The target is a DUF2945 domain-containing protein from Nostocaceae.

Target sequence: MAEQFKTGDKVEWKALQGVKTGEVVQKLTSPTNLRGNHIAASVDNPEYVVKSDQTRNEAAHKPDTLKKVEE

Starting binder sequence: SPSFKKEVKKEIKNLIKVMKKYPQYKELAKELAKIHKEVKKLKDKKVVKKILKVLEKIGDFDLGKHKKVNKYAKKLDKVVKKEVKKAKKKQN

The predicted pose of the binder on its target:
Amino acid sequence: MAEQFKTGDKVEWKALQGVKTGEVVQKLTSPTNLRGNHIAASVDNPEYVVKSDQTRNEAAHKPDTLKKVEE
Amino acid sequence: SPSFKKEVKKEIKNLIKVMKKYPQYKELAKELAKIHKEVKKLKDKKVVKKILKVLEKIGDFDLGKHKKVNKYAKKLDKVVKKEVKKAKKKQN
């Protein structure tokens, strides 16, 4: 299985309030409670915790919603 | 500050605009439009500031998180309805 993102990677995603950017903080491969939100992550369906540059909120994102940003 | 109400209205308006573009968000856009009309009735600045923070969280979700967005929007509706009811009592 190919690795898509690493801790520290800068990423962007399409959100309801426009394109957001942030930094990958953690990869989740098992069910996790993130700030009161249940994240149904698994090895087959991992999610990445990303800290938003705009809001400073941390949220889990599926890999296919993230795009790596150079630099 | 009176700017918090202005910002709430702006954030709701922007969310509705984007939501109308996607089938999975069309019903939620209608719910937010109802909330948008109620913002002027809010009196408690602490509640308005809380509403703004919830809207910012909604705005950060990637487009695939419609179930989470819906959950936060329902919480928003409950907070607004409670505060509008409270404001009506004080008017009487």

Every structure and outcome here is computed, and none has been measured.

## Mutant 1

Problem: Changing binder Glu56 to Asn and Phe61 to His improves on the starting design, our first reference. Agree or disagree?

Solution: Agree, it is predicted to bind better. In helix 3, Glu56 only grazes target Thr55, whereas Asn56 hydrogen-bonds to target Lys20 and Gln54. In the following loop, Phe61 brushes target Trp13, while His61 rests against target Ala59. Either change could help, and both enter the new reference.

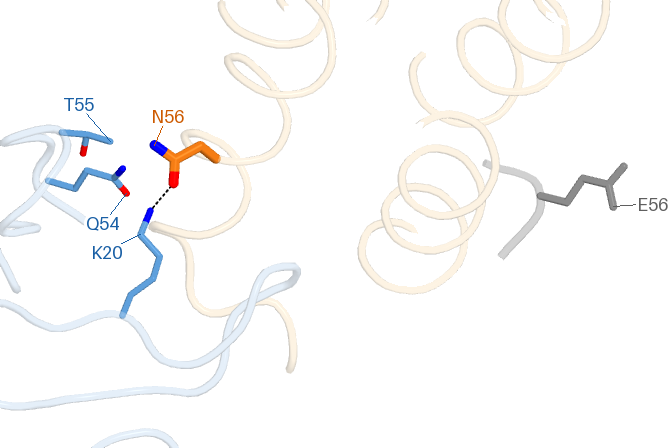
Glu56 to Asn near target Lys20, Gln54 and Thr55, with the old side chain gray, the new one orange and target residues blue. In every panel, a dashed line is a polar contact in that particular model; the description keeps to bonds found in a majority of the models.

## Mutant 2

Problem: How do binder Pro23 to Lys, Gln24 to Tyr, Gly59 to Met and Lys65 to Phe affect complex formation?

Solution: It is predicted to be strongly disfavored, and no reliable pose emerges. Phe cannot replace the salt bridge from loop residue Lys65 to target Glu47, and Met adds bulk where Gly59's backbone bonds to target Trp13. Changes at 23 and 24, beside target Asn37, may contribute.

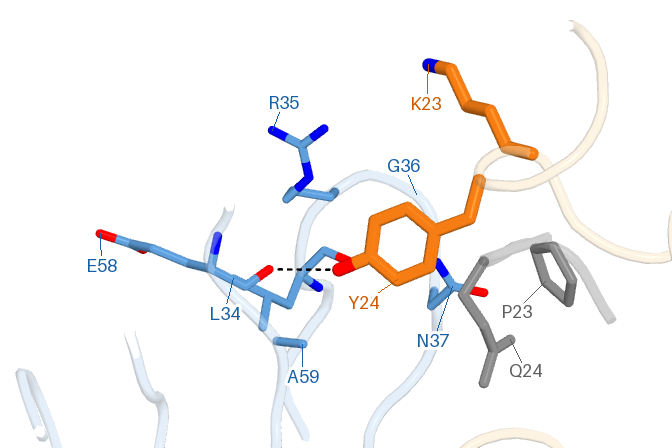
Gln24 to Tyr and Pro23 to Lys near target Gly36 and Asn37.

## Mutant 3

Problem: What do binder Asp60 to Ala, Asp62 to Ser, Leu63 to Glu and Asn70 to Leu mean for target engagement?

Solution: Probably far weaker engagement, with no dependable placement. In helix 3, Asp60 forms a salt bridge with target Lys20 and hydrogen-bonds to target Ser52, Thr55 and Asn57, which Ala's methyl cannot do. Glu63 also puts charge where leucine meets target Leu16. No single culprit is isolated.

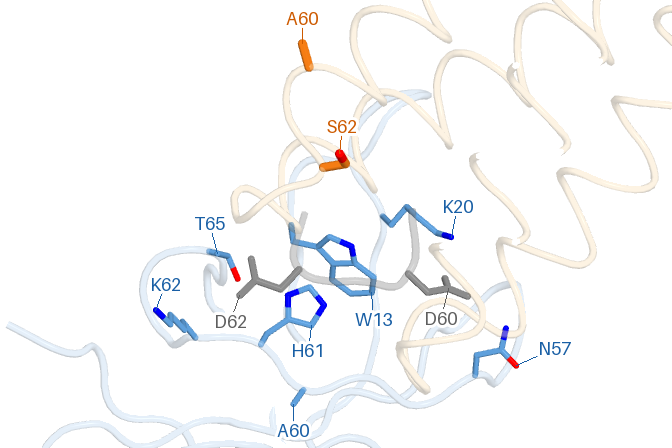
Asp60 to Ala and Asp62 to Ser near target Lys20, Asn57, His61 and Thr65.

## Mutant 4

Problem: A binder with Asp60 to His and Leu63 to Val beats the reference. Agree or disagree?

Solution: Disagree; predicted binding is far worse, and the pose is uncertain. Histidine lacks the negative charge that suits target Lys20, and the shorter valine may not reach target Leu16.

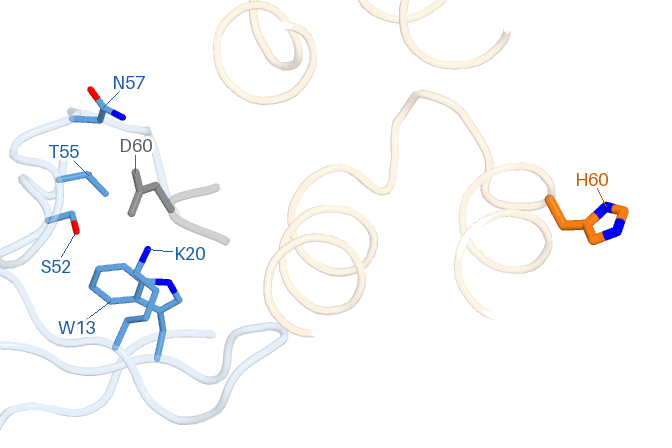
Asp60 to His near target Lys20, Ser52, Thr55 and Asn57.

## Mutant 5

Problem: Predict the effect of binder Gly59 to Ala on complex formation.

Solution: It is predicted to be disfavored. This helix 3 position keeps its backbone hydrogen bond to target Trp13 and gains contact with target Leu16, so the contacts don't explain the decline. Perhaps glycine allows a closer approach or a more comfortable backbone shape.

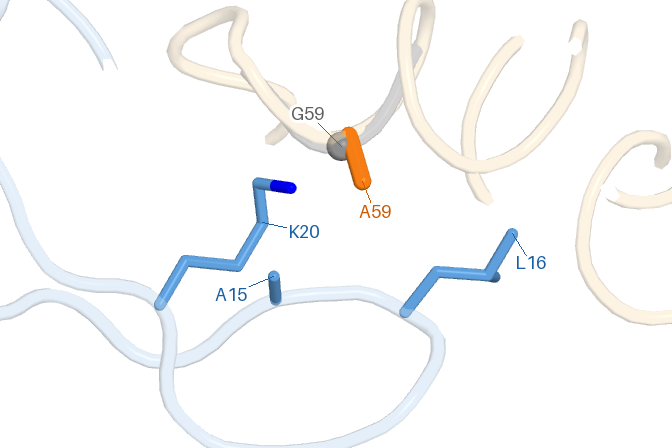
Gly59 to Ala near target Ala15, Leu16 and Lys20.

## Mutant 6

Problem: How does engagement respond to binder Ile58 to Arg, Lys65 to Glu, Asp77 to Asn and Lys81 to Gly?

Solution: It is expected to be far weaker, with no trustworthy pose. Reversing Lys65's charge plausibly turns attraction to target Glu47 into repulsion. The other replaced residues only skim target Leu16 or Gln17, but could still matter.

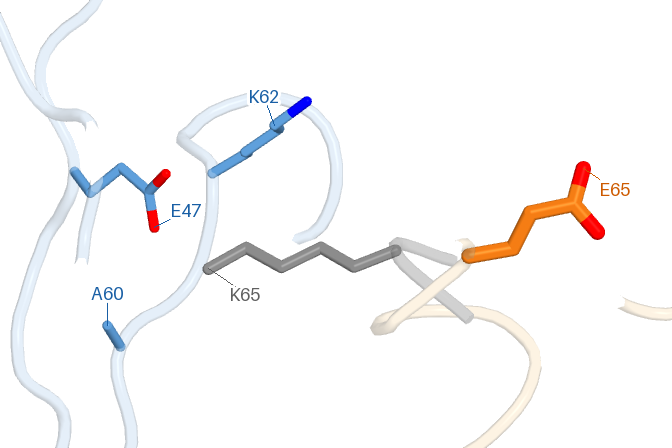
Lys65 to Glu near target Glu47, Ala60 and Lys62.

## Mutant 7

Problem: Changing Asn56 to Val and Gly59 to Arg makes a better binder. Agree or disagree?

Solution: Disagree; it is modelled as far worse and cannot be placed reliably. Valine's side chain cannot hydrogen-bond to target Lys20 or Gln54, and arginine may crowd a site where even alanine is unfavorable.

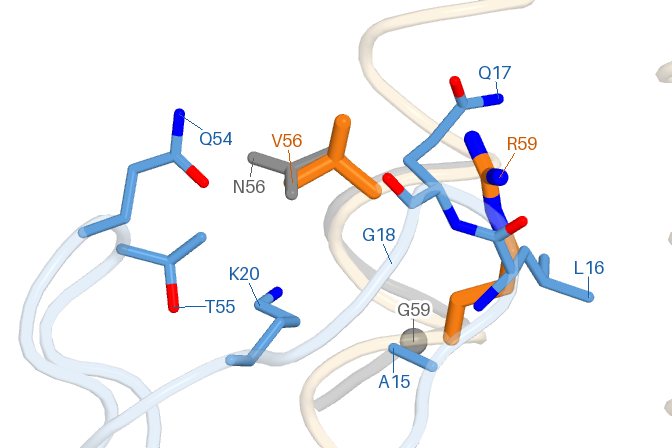
Asn56 to Val and Gly59 to Arg near target Leu16, Lys20 and Gln54.

## Mutant 8

Problem: What happens to complex formation with binder Gln24 to Leu, Lys65 to Gly, Asp77 to Phe and Lys81 to Gly?

Solution: It is predicted to be heavily disfavored, leaving the pose unresolved. Glycine cannot supply Lys65's salt bridge to target Glu47 or its hydrogen bond to the backbone of target Ala60. That is a likely cause, though the accompanying changes prevent certainty.

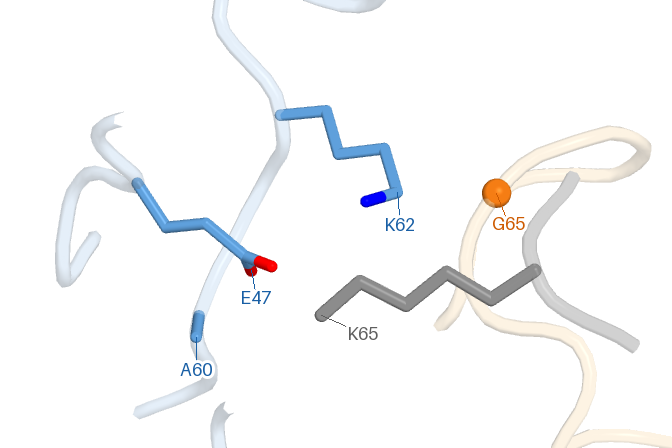
Lys65 to Gly near target Glu47, Ala60 and Lys62.

## Mutant 9

Problem: Predict the consequence of binder Pro23 to Asn and Leu52 to Ala for engagement.

Solution: Probably no change. Where the loop's proline brushes target Gly36, Asn23 hydrogen-bonds to that residue's backbone. Position 52 still skims target Gln17, which gains a bond from binder Asn56's backbone. Extra hydrogen bonds need not pay off, perhaps because they replace bonds to water. The reference stays.

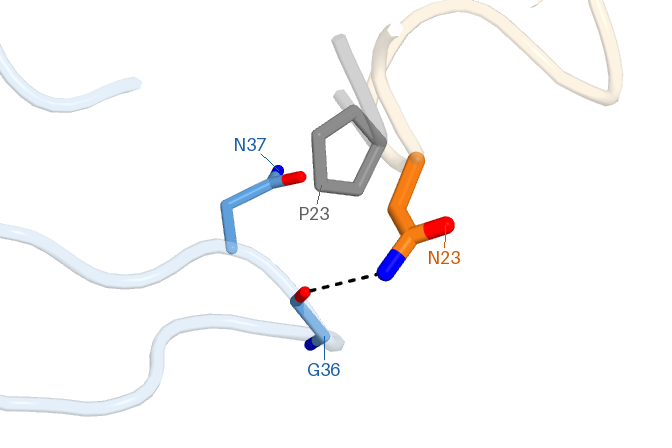
Pro23 to Asn near target Gly36 and Asn37.

## Mutant 10

Problem: Changing Asp60 to Thr improves the binder. Agree or disagree?

Solution: Disagree; computed binding is far worse, with no convincing pose. This change isolates Asp60. Threonine can hydrogen-bond but is neutral and branched, suggesting that target Lys20, Ser52, Thr55 and Asn57 prefer aspartate's charge and shape. The Ala and His mutants fit that reading.

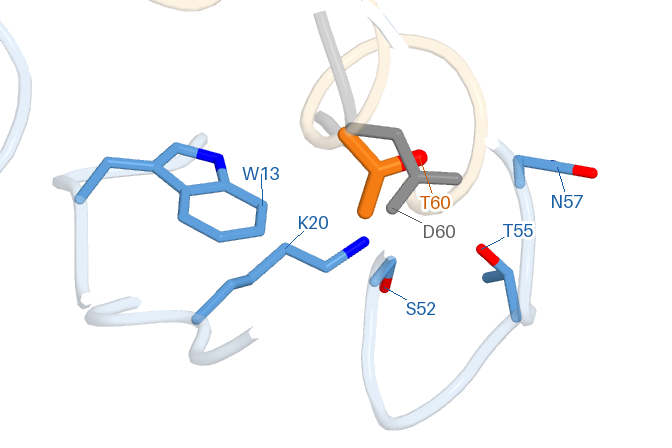
Asp60 to Thr near target Lys20, Ser52, Thr55 and Asn57.

## Mutant 11

Problem: How does binder Ala73 to Gly affect complex formation?

Solution: It is predicted to be favored. In helix 4, Ala73 sits against target Leu16, while Gly73 hardly reaches it. Glycine usually destabilizes helices, but removing the methyl may give that leucine room to settle. Gly73 joins the reference.

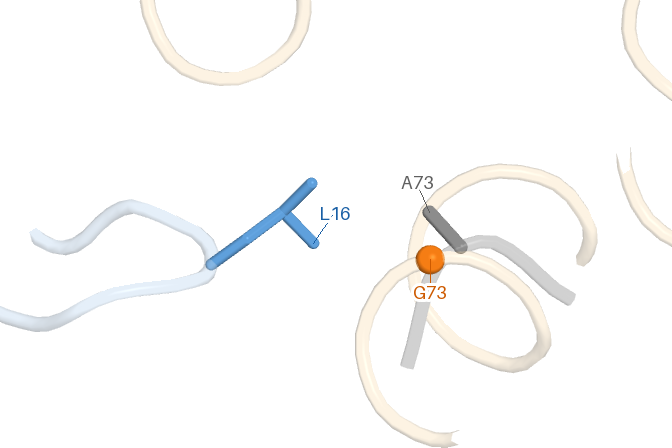
Ala73 to Gly near target Leu16.

## Mutant 12

Problem: What do binder Gly59 to Arg and Lys65 to Ile do to engagement?

Solution: It is predicted to weaken greatly, and no clear pose remains. Isoleucine cannot pair with target Glu47, and arginine may disturb the backbone's approach to target Trp13. Either could be responsible.

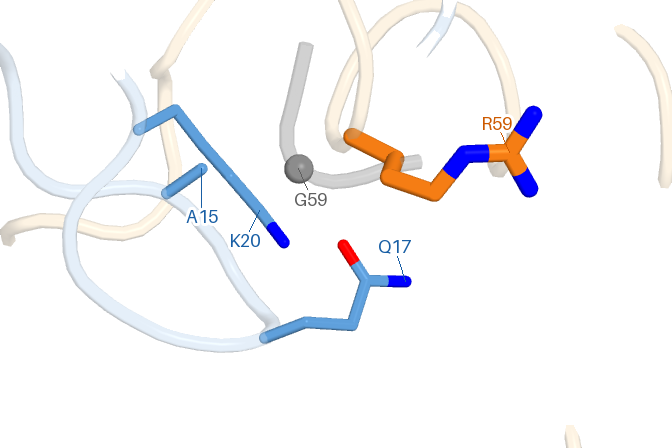
Gly59 to Arg near target Ala15, Gln17 and Lys20.

## Mutant 13

Problem: The Lys74 to Glu binder outperforms the reference. Agree or disagree?

Solution: Disagree; predicted binding is about equal. Both side chains at this helix 4 position merely brush target Leu16, so the charge reversal has no salt bridge with the target to disrupt. The reference keeps Lys74.

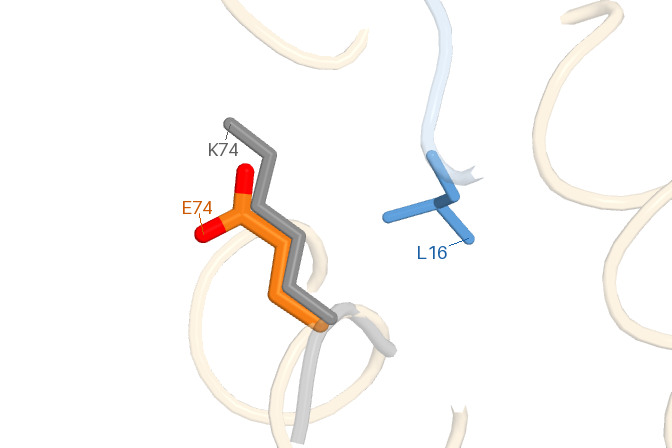
Lys74 to Glu near target Leu16.

## Mutant 14

Problem: Predict how binder Gln24 to Leu, Leu52 to Lys, Gly64 to Ser and Asp77 to Asn affect complex formation.

Solution: It is predicted to be favored. Position 24 leaves target Asn37, positions 52 and 77 leave target Gln17, and Ser64 just reaches target Thr65. The pose shifts: binder Leu55 releases target Leu16 and binder Asn56 releases target Lys20, while Leu15 and Val18 of binder helix 1 close against target Leu16. Better burial of that leucine may explain the gain, though no one change can claim it. All four enter the reference.

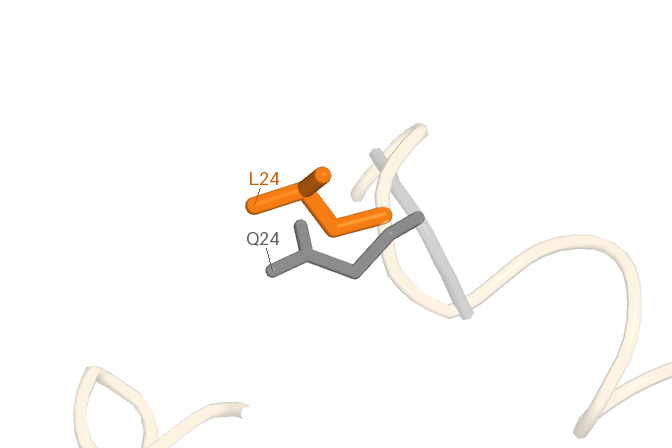
Gln24 to Leu, with no target residue close enough to show.

## Mutant 15

Problem: What does binder Glu83 to Gln mean for engagement?

Solution: Probably weaker engagement. Neither residue at this helix 4 position holds a contact with the target, yet binder Asp62 loses its hydrogen bond to the backbone of target Lys14. The effect seems indirect, and its route is unclear.

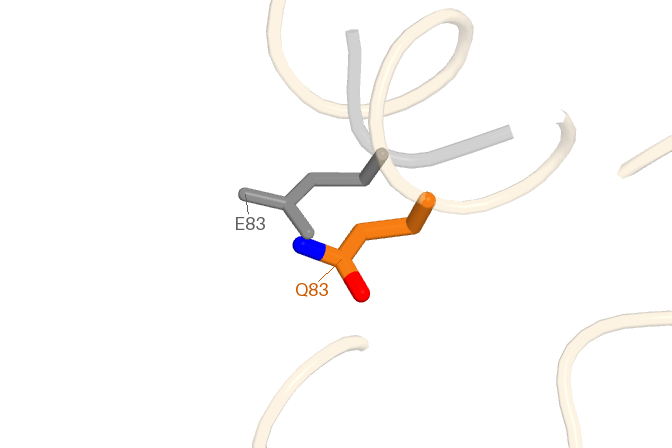
Glu83 to Gln, with no target residue near enough to draw.

## Mutant 16

Problem: Tyr22 to Phe, Asp62 to Glu, Leu63 to Phe and Lys65 to Glu give a better binder. Agree or disagree?

Solution: Disagree; it is predicted to bind far worse. Glu65 loses the links to target Glu47 and Ala60, and Glu62 loses the bond to target Lys14. Binder positions 15, 18 and 22 all come off target Leu16. Phe63 preserves leucine's contacts, and binder Asn56 and Asp60 gain hydrogen bonds, but these apparently cannot compensate.

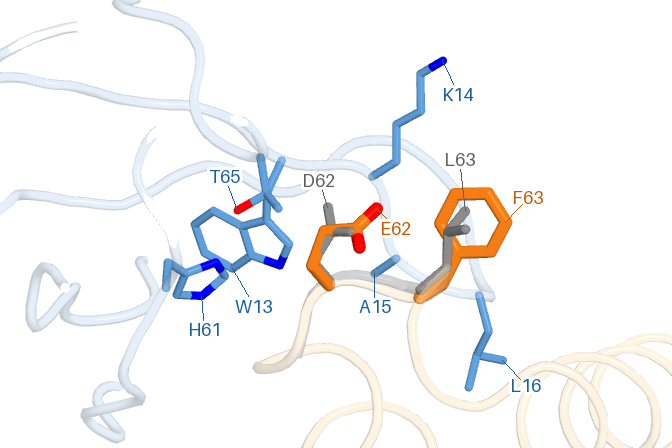
Leu63 to Phe and Asp62 to Glu near target Lys14, Ala15, Leu16 and Thr65.

## Mutant 17

Problem: How do binder Lys40 to Asp and Ile58 to Leu affect complex formation?

Solution: It is predicted to be strongly disfavored. Ile58 in helix 3 lies against target Gln17, which Leu58 only grazes. Binder Tyr22 leaves target Leu16, and binder Asp62 and Lys65 lose their bonds to the target backbone. Position 40 has no lasting target contact either way. Altered branching at 58 may loosen the fit, or aspartate may unsettle helix 2.

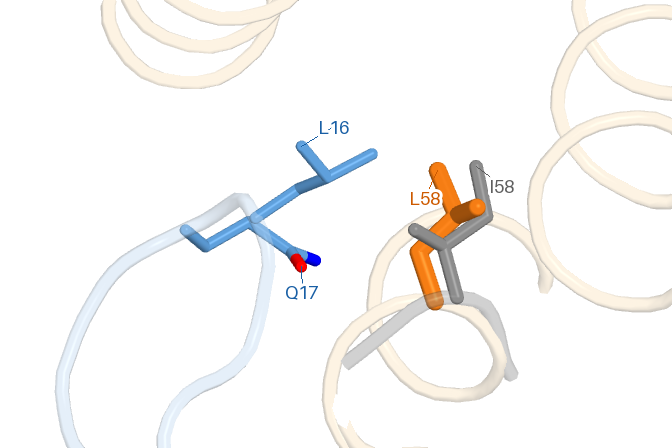
Ile58 to Leu near target Leu16 and Gln17.

## What the predictions favor

The best design is mutant 14, predicted to bind far better than the start. It carries Gln24 to Leu, Leu52 to Lys, Glu56 to Asn, Phe61 to His, Gly64 to Ser, Ala73 to Gly and Asp77 to Asn.

Final binder sequence: SPSFKKEVKKEIKNLIKVMKKYPLYKELAKELAKIHKEVKKLKDKKVVKKIKKVLNKIGDHDLSKHKKVNKYGKKLNKVVKKEVKKAKKKQN

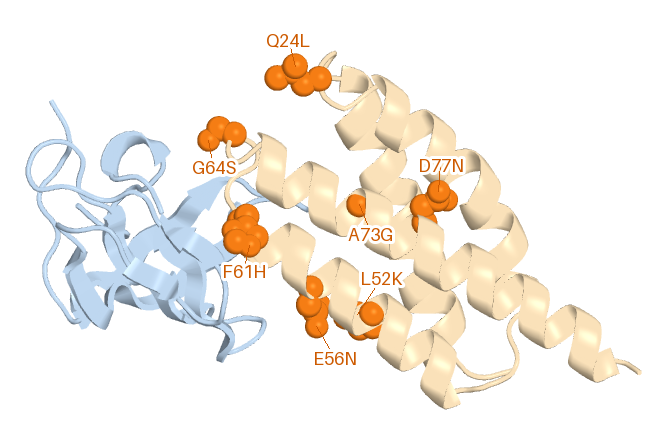
The final complex, with the target pale blue, the binder pale orange and side chains that differ from the start as orange spheres.

The predictions favor a hydrophobic cradle for target Leu16, built from binder Leu15, Val18, Met19, Tyr22, Tyr25, Leu63 and Val69, with Ile58 against target Gln17. Glycine is preferred over alanine at binder positions 73 and 59, the latter bonding through its backbone to target Trp13 and Gln17.

Around this core, they favor specific polar partners. Binder Asp60 hydrogen-bonds to target Thr55 and Asn57 in the final pose, binder Asp62 and the Leu63 backbone hold the backbone of target Lys14, and binder Lys68 reaches target Asn37. Binder Lys65 supplies a positive charge for target Glu47, and every mutant replacing it fares far worse, although none changes it alone.

By these predictions, a binder should avoid bulk at 59, losing the carboxylate at 60 or the positive charge at 65, and uncovering target Leu16. Even a mild change away from the interface, such as binder Glu83 to Gln, can carry a predicted cost.